# Editing an antibody Fv against a DUF2249 domain-containing protein

The target is a DUF2249 domain-containing protein, and the sequence used here may be just one domain of it. Its site is a mostly helical surface that mixes acidic, polar and hydrophobic side chains.

Target sequence: MSNEGKIVELDLRQMPPFERHDKIFEIWESLKPGEAIRIINDHNPKPLHYQFDVEQKGKYEWIDEQSGPKDWIAKIKRI

Starting Fv: VH: QVQLVQSGAEVKKPGASVKVSCKASGYNFIVYYYHWVRQAPGQGLEWMGYINQLFGALKYNEKFKGKATMTSDTSASTAYMELSSLRSDDTAVYYCARRPASKRSFDYWGQGTTVTVSS VL: DIVMTQSPSTLSASVGDRVTITCKASQSVSKFFAWYQQKPGKAPKLLISDASRLQSGVPSRFSGSGSGTEFTLTISSLQPDDFATYFCQQNRNYPWTFGQGTKLEIK

Predicted starting complex, target first:
Amino acid sequence: MSNEGKIVELDLRQMPPFERHDKIFEIWESLKPGEAIRIINDHNPKPLHYQFDVEQKGKYEWIDEQSGPKDWIAKIKRI
Amino acid sequence: QVQLVQSGAEVKKPGASVKVSCKASGYNFIVYYYHWVRQAPGQGLEWMGYINQLFGALKYNEKFKGKATMTSDTSASTAYMELSSLRSDDTAVYYCARRPASKRSFDYWGQGTTVTVSS
Amino acid sequence: DIVMTQSPSTLSASVGDRVTITCKASQSVSKFFAWYQQKPGKAPKLLISDASRLQSGVPSRFSGSGSGTEFTLTISSLQPDDFATYFCQQNRNYPWTFGQGTKLEIK
């Protein structure tokens, strides 16, 4: 199986901070199981990860693709 | 079991300030956004802004910048709004309301706090 | 600011009636739109989110439709508990704005 689900990439670094989480969750709510969002951020997205652990427990998989020090890249897969 | 309980009614003179509290119970406080909405007597609803301390997110309606200051205390599961330099046209019921980060609608509201400003 | 205009401002109806309240946005808000119900002395209560999504615990006689600039709230068979003021809200662009309200009264 070489075909994974759709991955939507979102570069948060180009967005005003107050828009970032709204856009992340807008994309997240549009995803089907097996699809993912990849975020590119200018700081550690630990608060977002915690948010998913509380609100989306059992419905996501979090993969850190790059952990700083300049850019953080995470892929969040919908289960 | 989800509950938002606001502080009691306040009567203030022009020029004073007031700090309204909104205490949450029955859920994880820090992952929600806390919005403030006012309703002047016989009037509709007016959005004032929001705070979420987990994300460091803070947004004011431009109309209320310099009037309202929104804060929260995660250890007390409480959101606050302070109104400064009160005027008679600040007389209203002030509501806190929450929304999940993934949604944009207010699923639970506090009971409201009546602030009356009179000379 | 996006202006939300409700019509009618007041609606008189009888129990069992089908009622429709409309809300127009001054510019497109896509589906970023909600309906709230408010009874005298009480906080508003969420009825409909995302233009058409019924909130858990809200009776199925309530339904919402529309997208873009025109939205409707429909109560298919009016009950005594439904006499209240209804507010629409856009939540696409800051500042988030409410309509002026529609008071639904018993005929």

Residues are numbered sequentially along each chain, not by an antibody scheme, and binder residues are marked VH or VL. All structures and outcomes here are model predictions, so experiments might show something different. Each trial edits the best design so far, called the parent.

## Trial 1: VL F32I

The model estimates that VL F32I diminishes binding. In the parent, VL Phe32 in CDR-L1 rests against target Glu26, whereas isoleucine finds no lasting contact. The salt bridge from VH Arg104 to the same glutamate also goes, along with some contacts of VH Val31 and VH Phe55. The flat ring may help hold this patch together. The parent stays.

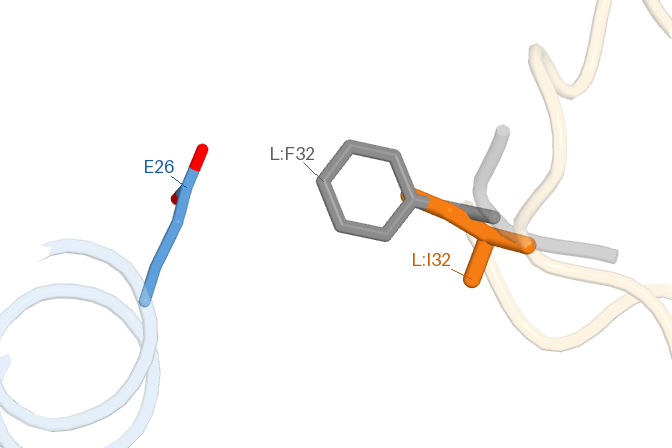
VL F32I beside target Glu26, with the old side chain in gray, the new one in orange and the target in blue. Dashes in these pictures mark polar contacts in a single prediction; the text follows the consensus of the predictions, so the two can differ.

## Trial 2: VH S102W

VH S102W is a predicted regression from the parent. VH Ser102 in CDR-H3 touches target Phe25 and hydrogen-bonds to target Glu55. Tryptophan spreads over target Phe25, Glu29, Gln51, Glu55 and Gln56, but gives up that bond, and VH Ala101 loses target Gln51. The added surface apparently cannot replace a small, well-placed hydroxyl. Serine is kept.

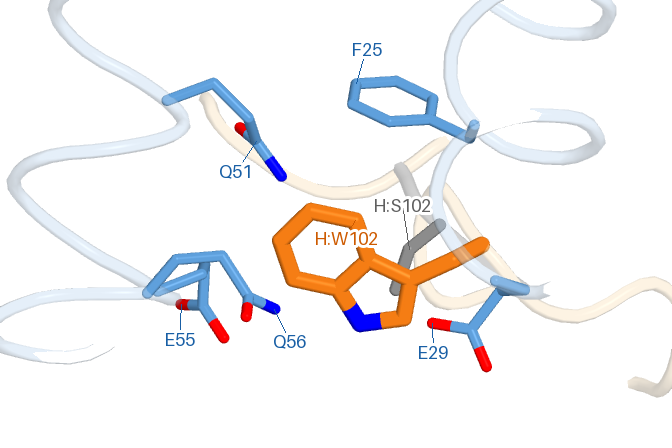
VH S102W with target Phe25, Glu29, Gln51, Glu55 and Gln56.

## Trial 3: VH V31W

VH V31W on the target: a large predicted impairment. VH Val31 in CDR-H1 nestles against target Tyr50, Gln51 and Val54, and makes a backbone hydrogen bond to that glutamine. With tryptophan, the model cannot place the binder reliably, so there are no new contacts to read. The likely cause is too much bulk for a snug space. The edit is dropped.

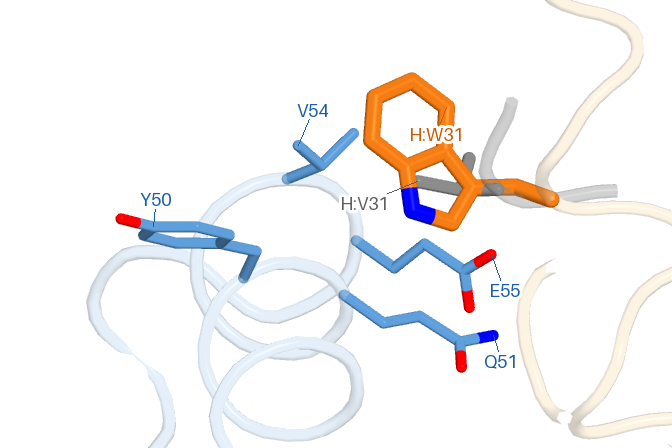
VH V31W with target Tyr50, Gln51, Val54 and Glu55.

## Trial 4: VL S30G

With VL S30G, the binder is expected to bind the target more readily. Neither serine nor glycine at this CDR-L1 position stays in touch with the target, so the contacts do not explain the gain. Glycine allows more backbone conformations and might let the loop settle better. This design becomes the parent.

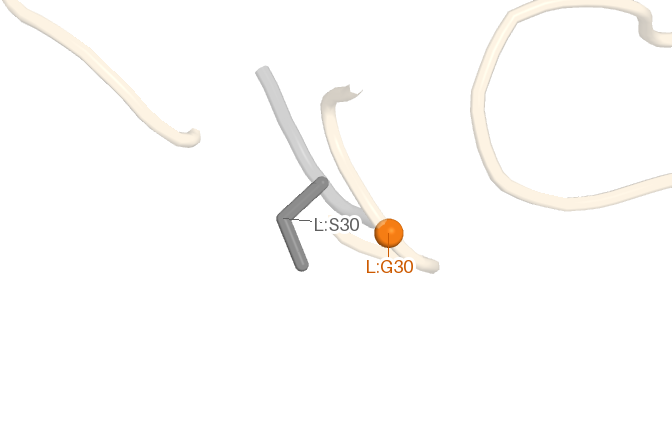
VL S30G, with no target residue near enough to draw.

## Trial 5: VH N28D

The VH N28D change is computed to be about neutral for binding. Asparagine and aspartate at this CDR-H1 position both hydrogen-bond to target Tyr50. They are similar in shape and both can accept a bond from a hydroxyl, which may be why the charge matters little. The parent keeps asparagine.

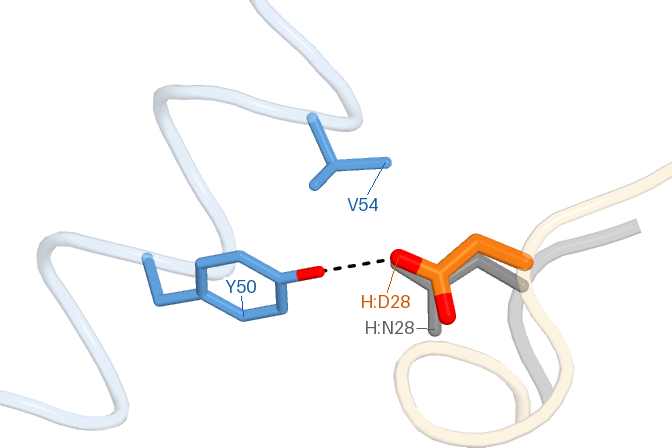
VH N28D with target Tyr50 and Val54.

## Trial 6: VH P100R

The model estimates that VH P100R boosts binding. VH Pro100 in CDR-H3 only grazes target Glu55, while arginine lies against it. VH Ser102 also gains contact with target Glu29, and VL Arg92 forms a salt bridge with target Glu26. A long, positive side chain plausibly suits this acidic stretch, although the new arginine shows no salt bridge of its own. The edit is carried forward.

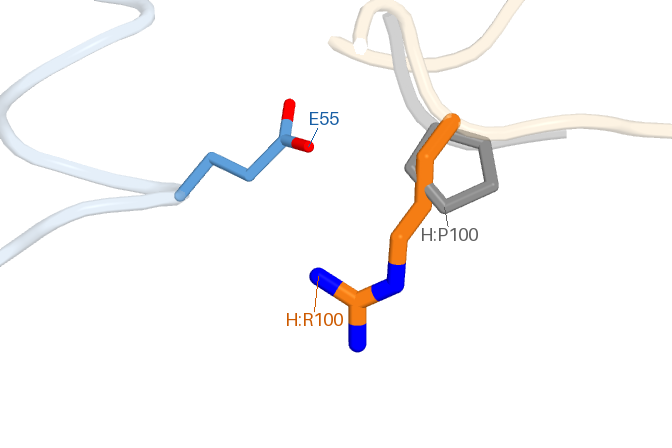
VH P100R beside target Glu55.

## Trial 7: VH L54N

VH L54N registers as a large modelled regression from the parent. VH Leu54 in CDR-H2 sits against target Pro47, Tyr50 and Gln51, but asparagine just brushes the proline. VH Phe55 also loses target Phe25, and VH Ser102 loses its backbone hydrogen bond to target Glu55. A polar amide is probably a poor partner for the proline and tyrosine rings. Leucine stays.

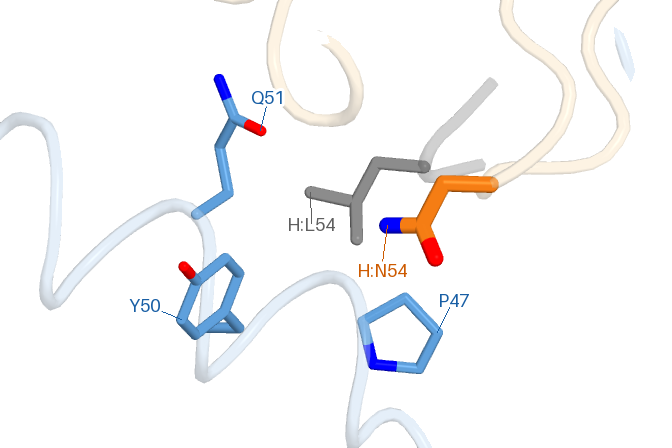
VH L54N with target Pro47, Tyr50 and Gln51.

## Trial 8: VL Y94A

For VL Y94A, the prediction is impaired binding. VL Tyr94 in CDR-L3 leans on target Asp22 and hydrogen-bonds to it, and alanine does neither. Losses elsewhere include the salt bridge from VL Arg92 to target Glu26. The tyrosine's reach and its hydroxyl may both count, but this edit removes them together. The parent is unchanged.

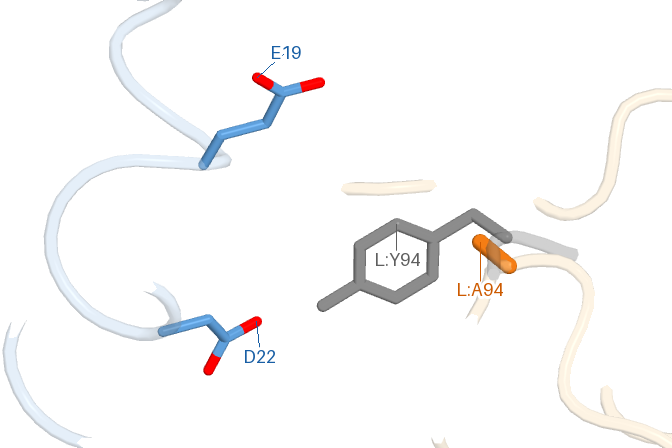
VL Y94A with target Glu19 and Asp22.

## Trial 9: VH L54Y

Carrying VH L54Y, the binder is predicted to bind far less readily. Tyrosine keeps the leucine's contacts with target Pro47 and Tyr50, but not Gln51. Neighbouring VH Phe55 loses target Phe25 and Leu48, and a new hydrogen bond from VH Tyr33 to target His21 does not compensate. Since asparagine also fares badly, the position seems to need a nonpolar side chain of moderate size. Leucine is retained.

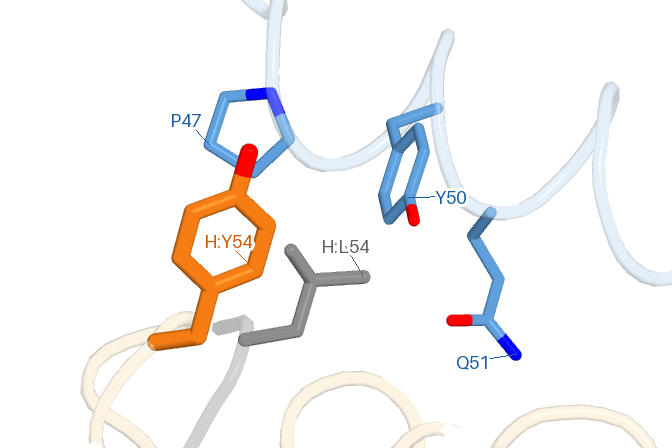
VH L54Y with target Pro47, Tyr50 and Gln51.

## Trial 10: VH N28D

On the parent that now carries VH Arg100, the VH N28D change is again roughly neutral for predicted binding. Aspartate preserves the hydrogen bond to target Tyr50, and VH Ser102 loses touch with target Glu29 at no evident cost. The edit is not taken up.

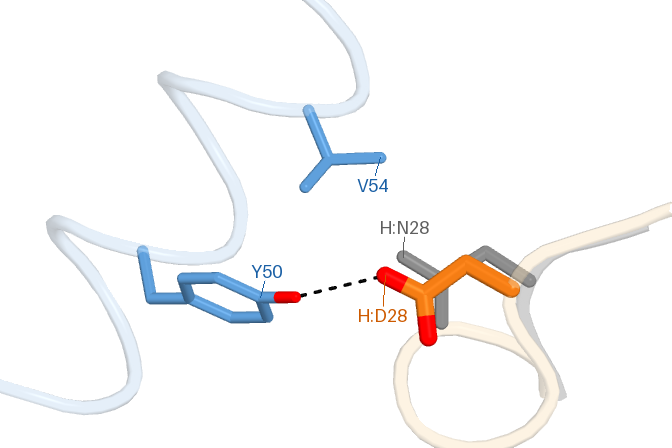
VH N28D beside target Tyr50 and Val54.

## Trial 11: VH Y33T

The model estimates that VH Y33T leaves binding about the same. VH Tyr33 in CDR-H1 only skims target His21, and threonine makes no persistent contact, so the ring seems to contribute little. Contacts from VH Leu54, Phe55 and Ser102 to target Gln51, Phe25 and Glu29, respectively, lapse without a clear penalty. The parent keeps tyrosine.

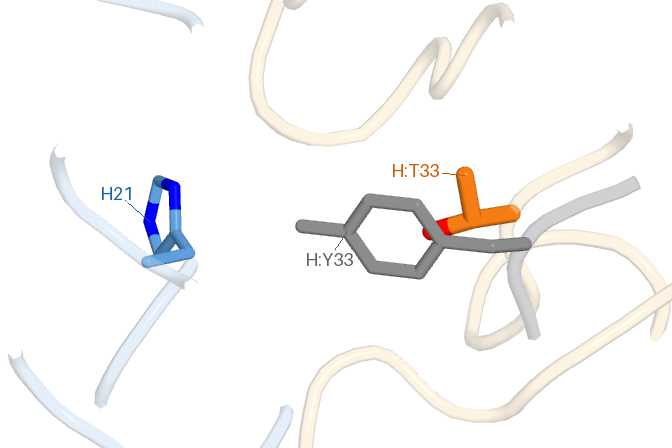
VH Y33T beside target His21.

## Trial 12: VH Y50E

VH Y50E comes in as a large predicted regression. VH Tyr50 in CDR-H2 makes only glancing contact with target Phe18 and Asp22, but glutamate puts a negative charge close to that aspartate. VH Leu54 and VH Phe55 also lose some packing. Repulsion is the likely cause, suggesting that even a lightly engaged position can be sensitive to charge. The edit is discarded.

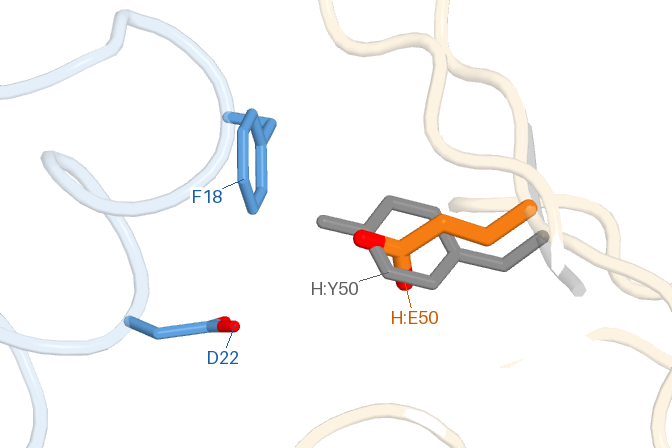
VH Y50E with target Phe18 and Asp22.

## Trial 13: VH Y33K

VH Y33K on the target: a computed impairment. Lysine trades the tyrosine's faint contact with target His21 for a salt bridge to target Asp22, while losses elsewhere include the packing of VH Val31 against target Gln51. Threonine is tolerated here, so the missing ring is an unlikely culprit. Lysine may instead crowd VH Arg99, which pairs with the same aspartate. The parent stands.

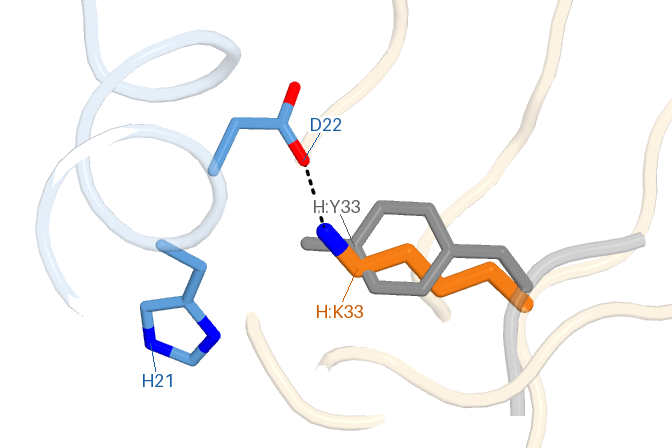
VH Y33K with target His21 and Asp22.

## Trial 14: VH A57T

With VH A57T, the modelled binder binds the target more readily. VH Ala57 in CDR-H2 has no consistent target contact, whereas threonine reaches target Pro17. Its slightly larger, branched side chain may fill a gap beside the proline ring. The gain comes despite VH Phe55 losing target Phe25 and VH Ser102 losing target Glu29. This design becomes the parent.

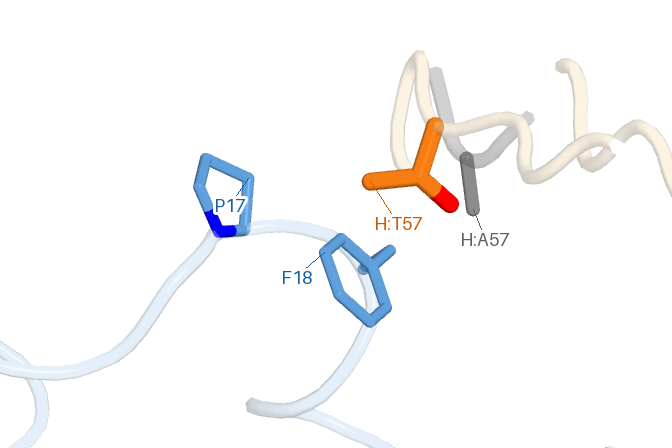
VH A57T with target Pro17 and Phe18.

## Trial 15: VL F32Y

The VL F32Y change is expected to be about neutral for binding. Tyrosine rests against target Glu26 as phenylalanine does. Set beside the isoleucine result, this suggests that the aromatic ring matters and an added hydroxyl offers little. Phenylalanine stays.

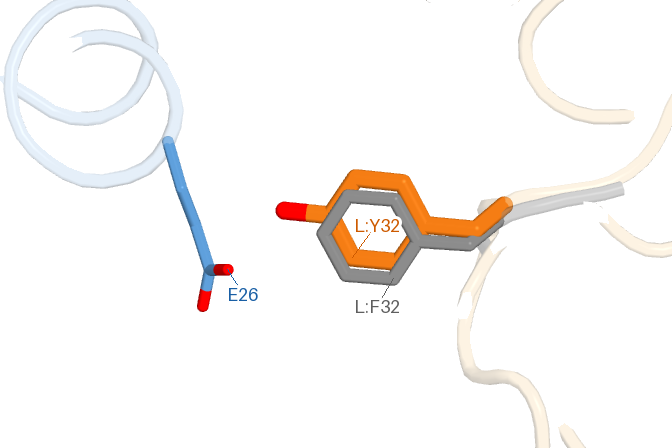
VL F32Y beside target Glu26.

## Trial 16: VH F55I

The model estimates that VH F55I weakens binding. VH Phe55 in CDR-H2 spans target His21, Pro47, Leu48 and Gln51, while isoleucine reaches only the histidine. VH Ala101 gains a backbone hydrogen bond to target Glu55, but VH Val31 loses packing against target Gln51. Hydrophobicity alone seems insufficient without the breadth of the ring. The edit is dropped.

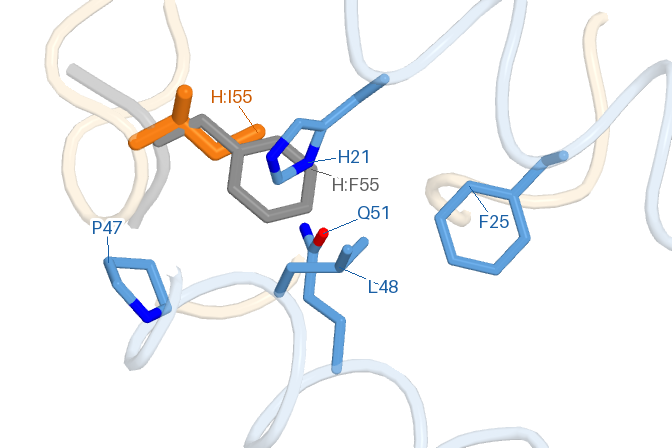
VH F55I with target His21, Phe25, Pro47, Leu48 and Gln51.

## The final design

The best design combines VL S30G, VH P100R and VH A57T. Its predicted binding is far better than that of the start, and its interface is modelled with confidence.

Final Fv: VH: QVQLVQSGAEVKKPGASVKVSCKASGYNFIVYYYHWVRQAPGQGLEWMGYINQLFGTLKYNEKFKGKATMTSDTSASTAYMELSSLRSDDTAVYYCARRRASKRSFDYWGQGTTVTVSS VL: DIVMTQSPSTLSASVGDRVTITCKASQSVGKFFAWYQQKPGKAPKLLISDASRLQSGVPSRFSGSGSGTEFTLTISSLQPDDFATYFCQQNRNYPWTFGQGTKLEIK

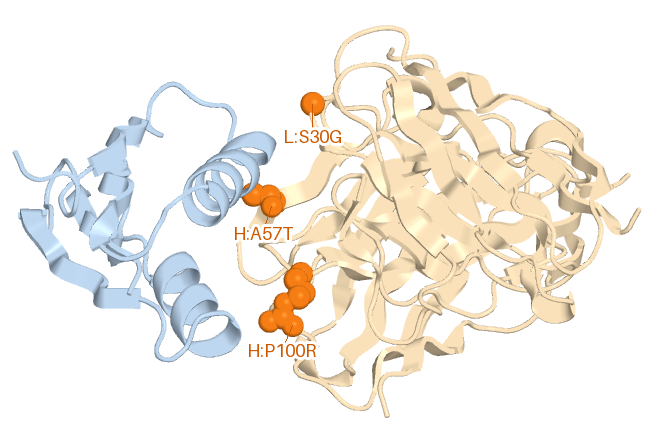
The whole final complex, with the target in pale blue, the binder in pale orange and the side chains that differ from the start as orange spheres.

## What this target wants from a binder

Around target Pro47, Leu48, Tyr50, Gln51 and Val54, the predictions favor closely fitted nonpolar side chains: compact VH Val31, medium-sized VH Leu54 and aromatic VH Phe55. Nearby, either asparagine or aspartate at VH 28 can hydrogen-bond to target Tyr50.

Along the acidic patch, they favor well-placed positive charges and hydrogen-bond donors. VH Arg99, Lys103 and Arg104 pair with target Asp22, Glu29 and Glu26, respectively, though no trial varies them. VH Arg100 and the small VH Ser102 engage target Glu55, VL Tyr94 bonds to target Asp22, and an aromatic ring at VL 32 covers target Glu26. At the margins, the model prefers VH Thr57 against target Pro17 and glycine at VL 30.

The predictions argue most strongly against tryptophan at VH 31, a polar or larger side chain at VH 54, and a negative charge at VH 50. They also disfavor removing the rings at VH 55, VL 32 and VL 94. Added contacts, such as those of tryptophan at VH 102 or lysine at VH 33, need weighing against the ones they displace.